Nanobody design against a bacterial methylated-DNA--protein-cysteine methyltransferase

An aspartate sits on the last helix of this bacterial DNA repair protein, methylated-DNA--protein-cysteine methyltransferase, at a site where the end of the chain meets neighbouring loops. All structures and binding outcomes here are predictions from computer models of the complex, not measurements.

Target sequence: MTSSTLRVLTSPIGPIRIEVLDGRVRHVGIADGTEPATPTPAEHSGDAAVASVAVEQVQEYLDRRRTRFDLPLDLPGTPFQRSVWEVLQGIPYGETISYGELARRVGNPAAQRAVGGANRSNPIAIVVPCHRVIGADGGLGGYAFGVERKRWLLDLEQG

Starting nanobody sequence: QVQLVESGGGSVQAGGSLRLSCAASGYTSSISSMGWFRQAPGKEREGVAALYWASGKTYYADSVKGRFTVSLDNAKNTVYLQMNSLKPEDTALYYCAASLKWTKKLLEPEKYSYWGQGTQVTVSA

Predicted complex (target, then binder):
Amino acid sequence: MTSSTLRVLTSPIGPIRIEVLDGRVRHVGIADGTEPATPTPAEHSGDAAVASVAVEQVQEYLDRRRTRFDLPLDLPGTPFQRSVWEVLQGIPYGETISYGELARRVGNPAAQRAVGGANRSNPIAIVVPCHRVIGADGGLGGYAFGVERKRWLLDLEQG
Amino acid sequence: QVQLVESGGGSVQAGGSLRLSCAASGYTSSISSMGWFRQAPGKEREGVAALYWASGKTYYADSVKGRFTVSLDNAKNTVYLQMNSLKPEDTALYYCAASLKWTKKLLEPEKYSYWGQGTQVTVSA
């Protein structure tokens, strides 16, 4: 029926869960390491293939062997959320922008709080780089998986 | 909310070694980066070596690369600066500093809000 394919990758910041449905990555999250991470069998061979590629690319990123992702993504959200997440995908590896700059790039310079909310609601962490948005003063703001993990990802991308 | 205490300074002859320590206390889980800075008389404070707290990735000023090593002991919340092959031009007051905010410019003193009192290093010819 509509079962997703789940893969779990160990990492220094906790287990990374990757969900694939209908041939597209729909969720990447970072768990606390205390929850069971049981992979589900793929119901379709295409989903298994996408999940394997996603695990490989995330592992390569963690090893500093990859700076860009090439994965089919499913990013369901409001038109505003999708516009924010599209801008995030354009932030280069190792770079950051401010929340104010994010608001400007989505075409609404006054919407700093709203883009912050959309940034935190990103369903596909790491691959859609919401961690690359920080305060103009270097403040980390929020991160769905904790500021410590956001800091770790930022540090990783510095070489 | 972060307190930093340096130790390990002193006098050595050129070619000698010293190890500086910086014990961090208080809100240490919020530290983003820590660094060593120095100021010689009549000069501006300059970055020497620094690291990201979470990843341990290190950075060095060109003048000390290959001679100095910065490291972190997470269990003791202590950052070290191992200084080898010391030269008279390394003579300075050495400061430990911490930042709770993220930056890619780890050797810039203005990026740091918490500072130790400093420990003197004197290298005689």

Residues are numbered sequentially along each chain, not by an antibody scheme. That aspartate is the target's Asp155. At the start, nanobody Tyr52 in CDR2 rests against Asp155 and Gln158. In CDR3, Trp102 hydrogen-bonds to Asp155 and lies among the target's Thr96, Ile134, Leu140, Leu154 and Gln158, while Lys101 forms a salt bridge with Asp137. All mutations are in the nanobody, and each design is built from, and compared with, the best design so far.

1. Serine 30 to glutamine in CDR1, with lysine 57 to leucine in CDR2, gives a predicted gain. Position 30 only grazes the target's Arg151 either way. Lys57 touches the terminal Gly159, whereas Leu57 also covers Gln158, plausibly because a branched, nonpolar side chain fits the helix end. Nanobody Ser55 gains a hydrogen bond to Asp155, and Trp102 loses touch with Thr96. Both mutations are kept, their separate effects unknown.

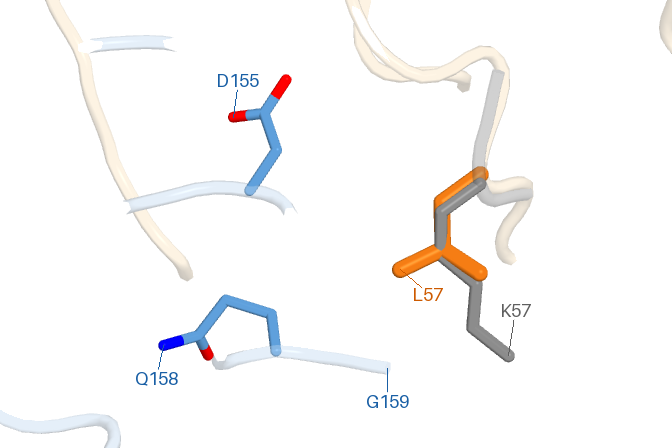
Lysine 57 to leucine near the target's Asp155, Gln158 and Gly159, with the old side chain gray, the new one orange and target residues blue. Only one of the repeated predictions is pictured each time, with dashes for its possible hydrogen bonds; some don't hold up in repeat predictions, and the text doesn't count them.

2. Tyrosine 52 to arginine in CDR2 is predicted to strengthen binding. Arginine keeps the tyrosine's contacts with the target's Asp155 and Gln158 and adds a salt bridge to Asp155. The charge pairing seems to outweigh the hydrogen bonds lost from nanobody Ser55 to Asp155 and from Tyr59 to the Gln158 backbone. Arg52 is carried forward.

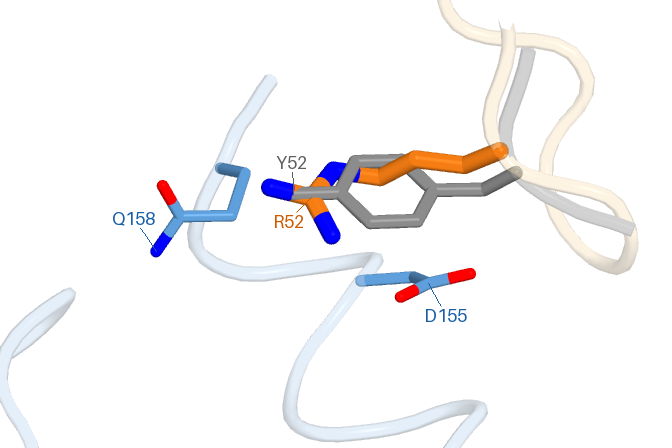
Tyrosine 52 to arginine beside the target's Asp155 and Gln158.

3. Serine 32 to aspartate in CDR1 and lysine 101 to arginine in CDR3 together rank far worse. Asp32 turns a hydrogen bond with the target's Arg151 into a salt bridge. Arg101 preserves the salt bridge to Asp137 and extends along the loop to Gly139. Nanobody Trp102 gains contact with Ile134, while Leu57 slips off Gln158. These mostly favorable-looking contacts do not explain the result, and the pair is dropped.

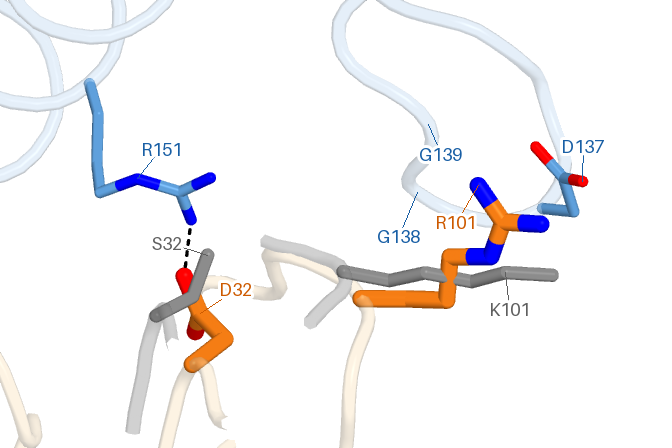
Lysine 101 to arginine and serine 32 to aspartate, with the target's Asp137, Gly138, Gly139 and Arg151.

4. With tyrosine 59 to glutamine in CDR2 and lysine 104 to isoleucine in CDR3, the nanobody is expected to be a much weaker binder. In the best design so far, Tyr59 only brushes the target's Gln158, but Lys104 forms a salt bridge with Glu95, which isoleucine cannot do. That may matter, although the variant has no reliable modelled pose to check. Neither mutation stays.

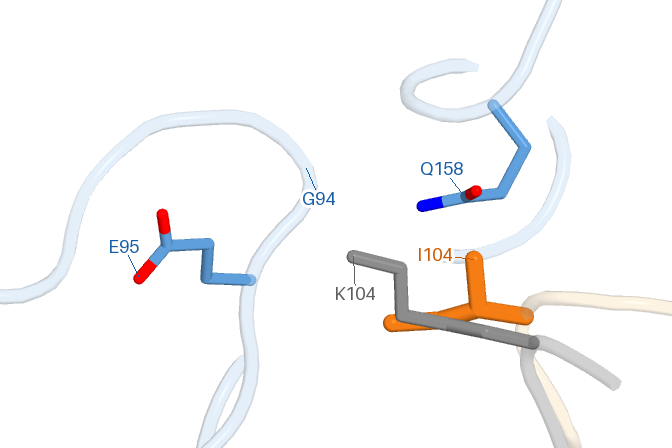
Lysine 104 to isoleucine near the target's Gly94, Glu95 and Gln158.

5. Alanine 54 to isoleucine in CDR2 brings a predicted loss. The alanine makes faint contact with the target's Asp155, and the isoleucine presses against Arg151 instead. A bulky hydrophobic group may be a poor neighbour for this charged stretch of helix. Ala54 remains.

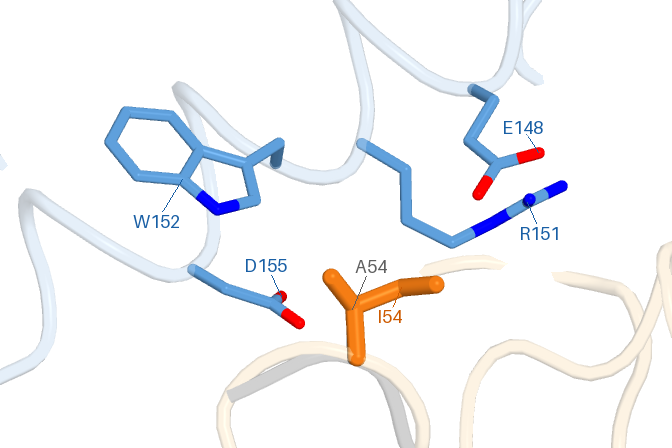
Alanine 54 to isoleucine, with the target's Glu148, Arg151, Trp152 and Asp155.

6. Isoleucine 31 to phenylalanine in CDR1, plus tyrosine 59 to phenylalanine in CDR2, makes a poorer predicted binder. Like the isoleucine, Phe31 scarcely reaches the target's Arg151. Without its hydroxyl, residue 59 gives up its light contact with Gln158, while the nanobody's Gln30 backbone gains a hydrogen bond to Arg151. These small shifts offer no clear cause, and both mutations are discarded.

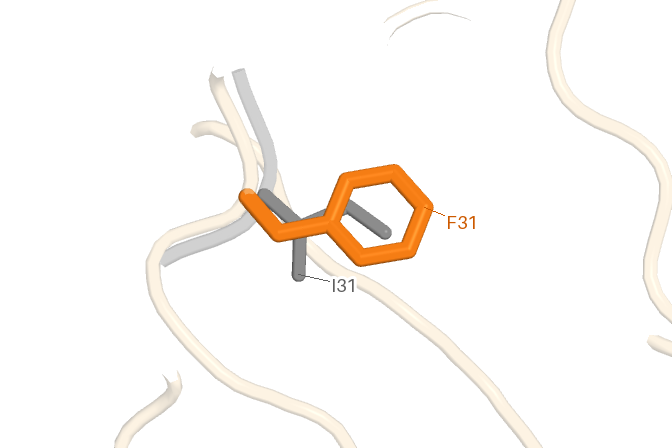
Isoleucine 31 to phenylalanine, with no target residue close enough to be drawn.

7. Serine 29 to glutamine, glutamine 30 to tyrosine and serine 32 to glutamine, all in CDR1, rank far worse. Beforehand, residues 29 and 30 skim the target's Glu148 and Arg151, and Ser32 hydrogen-bonds to Arg151. Enlarging them all may crowd the loop, but the model cannot place this variant with confidence. None is kept.

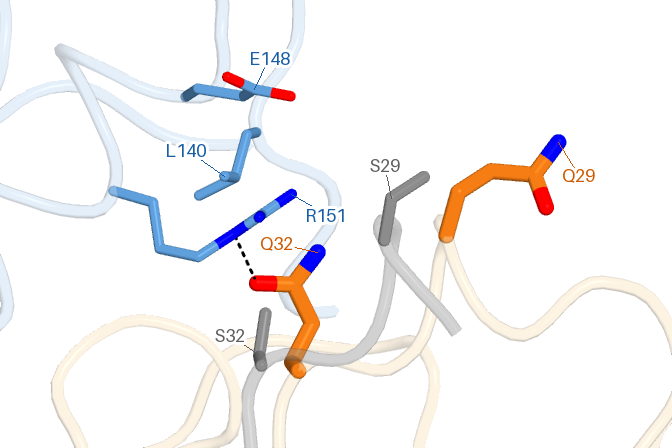
Serine 32 to glutamine and serine 29 to glutamine, with the target's Leu140, Glu148 and Arg151.

8. Arginine 52 to tyrosine and serine 55 to arginine in CDR2, with lysine 104 to alanine in CDR3, produce a large predicted loss. The mutations remove the charges that pair with the target's Asp155 and Glu95, and put a long side chain where Ser55 sits against Asp155. No dependable pose emerges, so there is no sign that Arg55 can stand in for Arg52. The set is dropped.

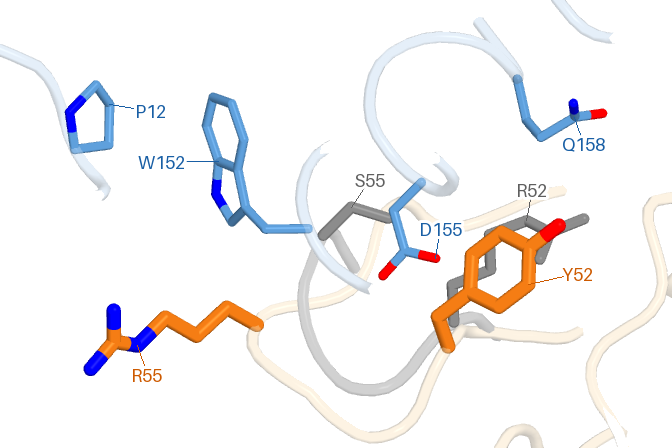
Arginine 52 to tyrosine and serine 55 to arginine, with the target's Trp152, Asp155 and Gln158.

9. Serine 32 to alanine, serine 55 to aspartate and lysine 101 to arginine, one in each CDR, are predicted to weaken binding greatly. Alanine lacks the hydroxyl that Ser32 offers the target's Arg151, while Arg101 retains the charge that suits Asp137. Asp55 would put a negative charge beside Asp155, so repulsion is a reasonable suspect, but the pose is too uncertain to confirm it. None is carried forward.

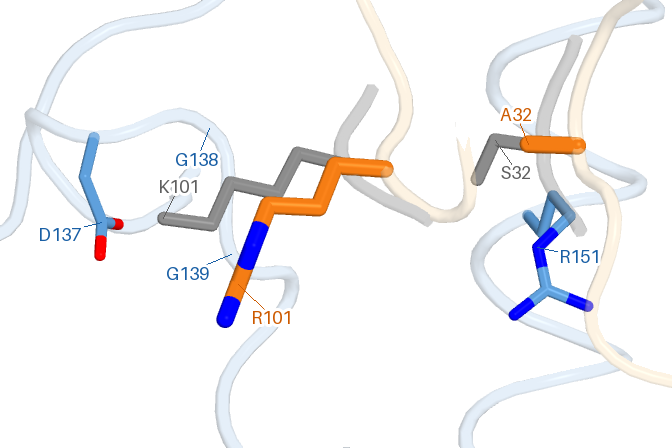
Lysine 101 to arginine and serine 32 to alanine near the target's Asp137, Gly138, Gly139 and Arg151.

10. Serine 55 to isoleucine in CDR2 and lysine 111 to tryptophan in CDR3 yield a better predicted binder. Ser55 meets only the target's Asp155, whereas Ile55 also reaches Trp152, a suitable partner for a hydrophobic side chain. Lys111 has no consistent contact, but Trp111 lies against Asp137. Nanobody Trp102 also picks up Ile134. Either mutation could help by burying more surface, and both join the best design so far.

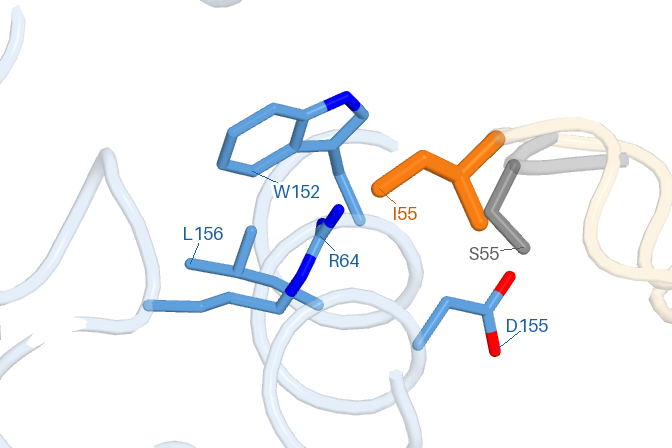
Serine 55 to isoleucine among the target's Arg64, Trp152, Asp155 and Leu156.

11. Glutamine 30 to serine, isoleucine 55 to serine and serine 99 to aspartate, spread across the CDRs, give a large predicted loss. Position 30 stays marginal to the target's Arg151, and position 55 keeps Asp155 but loses Trp152. Residue 99 has no lasting target contact in either form, so any effect of its new charge is probably indirect. The lost packing may contribute but is not isolated. All are discarded.

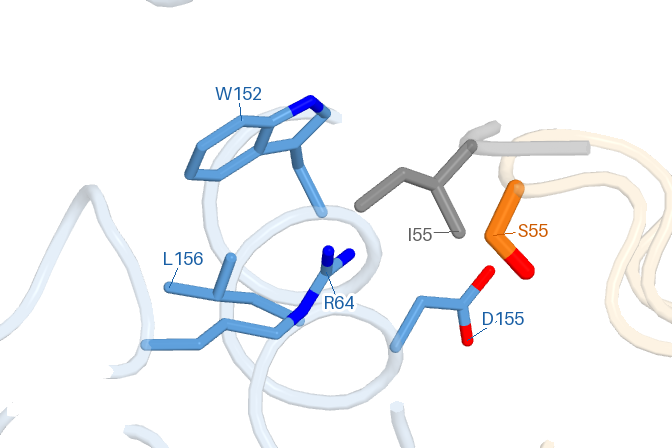
Isoleucine 55 to serine among the target's Arg64, Trp152, Asp155 and Leu156.

12. Arginine 52 to aspartate in CDR2 ranks far worse. It replaces the positive partner of the target's Asp155 with a like charge, on a side chain probably too short to cover Gln158, and the model finds no convincing pose. Together with design 2, this suggests a preference running from positive through neutral to negative. Arg52 stays.

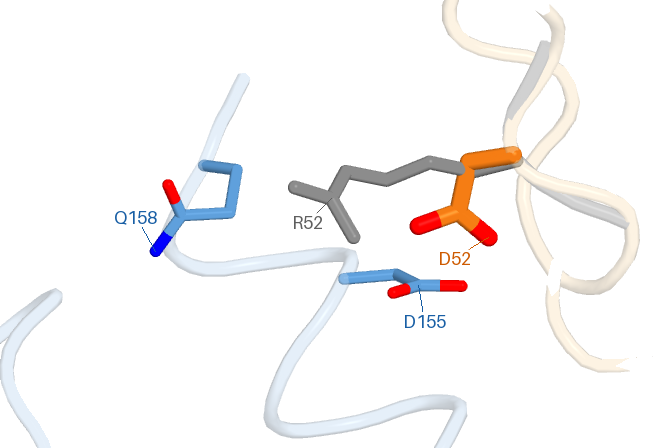
Arginine 52 to aspartate, laid onto the earlier design's pose, with the target's Asp155 and Gln158.

13. Serine 32 to threonine in CDR1 leaves predicted binding about the same. The serine's hydrogen bond to the target's Arg151 gives way to simple packing, while the backbones of nanobody Ser29 and Ile31 gain hydrogen bonds to that arginine. The exchange appears even, suggesting that the serine's bond is replaceable. Threonine is not adopted.

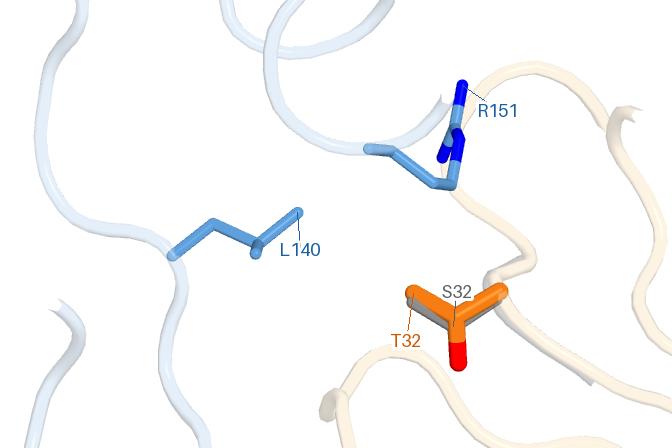
Serine 32 to threonine beside the target's Leu140 and Arg151.

14. Glutamine 30 to glycine in CDR1, with alanine 54 to phenylalanine and leucine 57 to isoleucine in CDR2, makes a far poorer predicted binder. Gly30 still only grazes the target's Arg151. Phe54 trades light contact with Trp152 and Asp155 for packing against Arg151, echoing design 5, and Ile57 holds Gln158 but misses Gly159. Bulk at 54 and reduced reach at 57 may both cost something. None is kept.

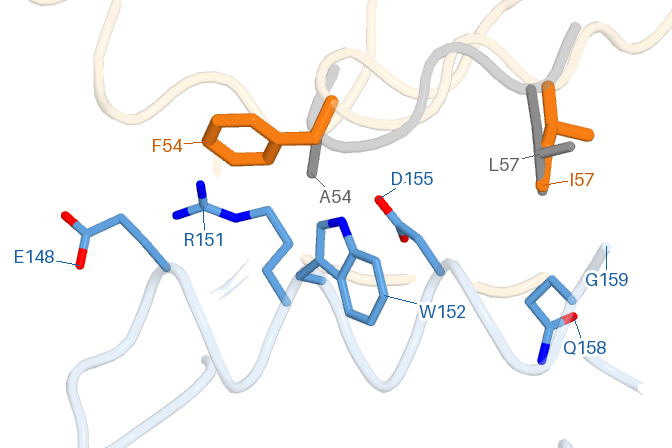
Leucine 57 to isoleucine and alanine 54 to phenylalanine, with the target's Arg151, Trp152, Asp155, Gln158 and Gly159.

15. After serine 32 to arginine in CDR1, leucine 57 to isoleucine in CDR2 and tryptophan 102 to leucine in CDR3, the design is expected to be a much weaker binder. Leucine has neither the broad ring that spans the target's Thr96, Ile134, Leu140, Leu154 and Gln158 nor a side-chain donor for Asp155. Arg32 would also face the like-charged Arg151, and Ile57 may again miss Gly159. Without a trustworthy pose these remain inferences, and the set is dropped.

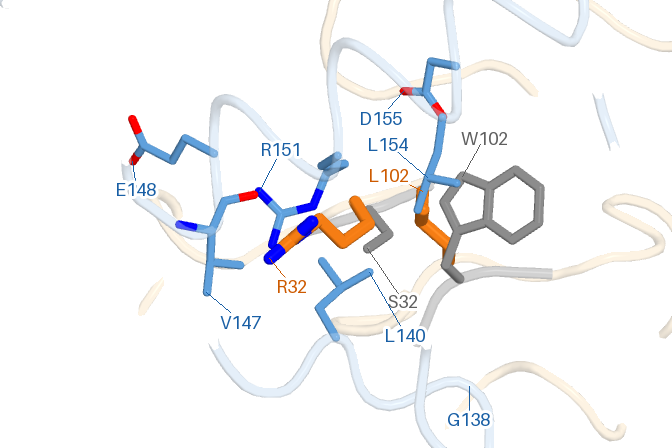
Tryptophan 102 to leucine and serine 32 to arginine, laid onto the earlier design's pose, with the target's Leu140, Arg151, Leu154 and Asp155.

16. Serine 32 to glycine and serine 33 to alanine in CDR1, with lysine 101 to arginine in CDR3, rank better. Gly32 gives up the hydrogen bond to the target's Arg151, and residue 33 stays off the interface. Lys101 by now only rests against Gly138, and Arg101 adds a hydrogen bond to the Asp137 backbone. The backbones of nanobody Leu100 and Arg101 now hydrogen-bond to Arg151, perhaps because glycine makes room. Arg101 also appears in designs 3 and 9, so its neighbours probably matter. All three mutations are kept.

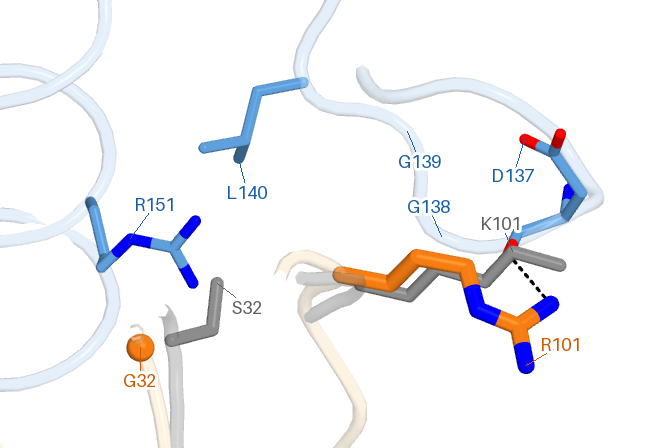
Lysine 101 to arginine and serine 32 to glycine, with the target's Asp137, Gly138, Leu140 and Arg151.

17. Glycine 32 to serine in CDR1 and arginine 52 to tyrosine in CDR2 are predicted to weaken binding sharply. Ser32 recovers its hydrogen bond to the target's Arg151, while the CDR3 backbone bonds to that arginine disappear, suggesting competition. Tyr52 still touches Asp155 and Gln158, but without a salt bridge. Nanobody Trp102 loses Ile134, and Ala54 gains Trp152. Both reversions may contribute, and neither is kept.

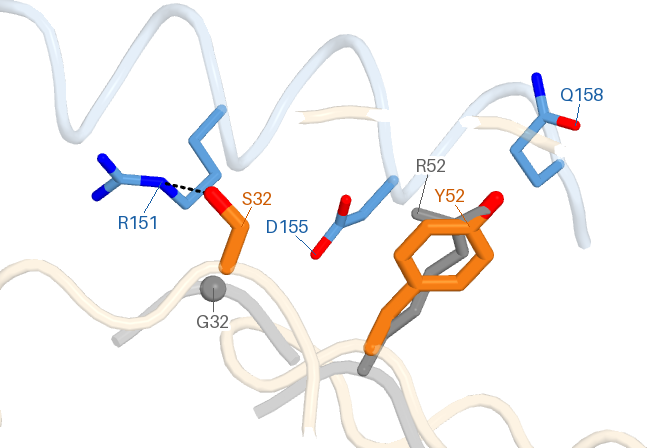
Arginine 52 to tyrosine and glycine 32 to serine, with the target's Arg151, Asp155 and Gln158.

Design 16 is the best overall. It ranks far better than the start and has a confidently modelled interface, carrying the new residues Gln30, Gly32, Ala33, Arg52, Ile55, Leu57, Arg101 and Trp111.

Final nanobody sequence: QVQLVESGGGSVQAGGSLRLSCAASGYTSQIGAMGWFRQAPGKEREGVAALRWAIGLTYYADSVKGRFTVSLDNAKNTVYLQMNSLKPEDTALYYCAASLRWTKKLLEPEWYSYWGQGTQVTVSA

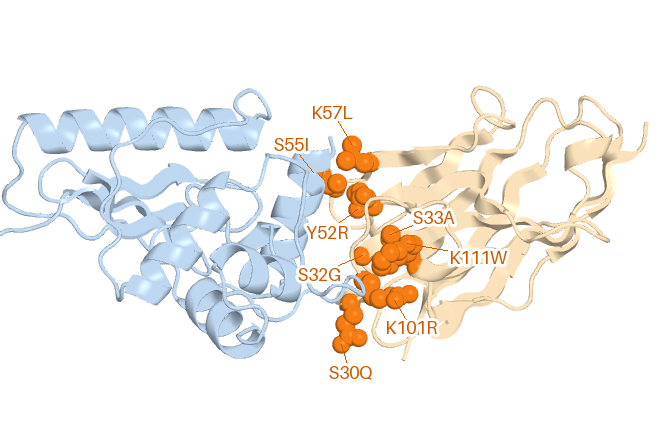
The final complex, with the target pale blue, the nanobody pale orange and side chains that differ from the start as orange spheres.

The predictions favor a binder organized around the target's Asp155. The clearest preference, supported by single mutations, is a long, positive side chain at nanobody position 52. Trp102 makes the broadest contact, lying against Ile134, Leu140 and Leu154 and hydrogen-bonding to Asp155 and the Gly138 backbone, although it is never changed alone.

Evidence from combined mutations favors aliphatic side chains along the helix, with Ile55 against Asp155 and Leu57 over Gln158 and Gly159. It also favors Arg101 and Trp111 at the Asp137 loop, and glycine at 32, which appears to leave Arg151 available to the CDR3 backbone.

The models argue against negative charge facing Asp155 and bulk at position 54. Less certainly, they disfavor large or charged residues at 32 and the replacement of Tyr59 or Lys104. An added salt bridge or contact does not by itself guarantee a predicted gain.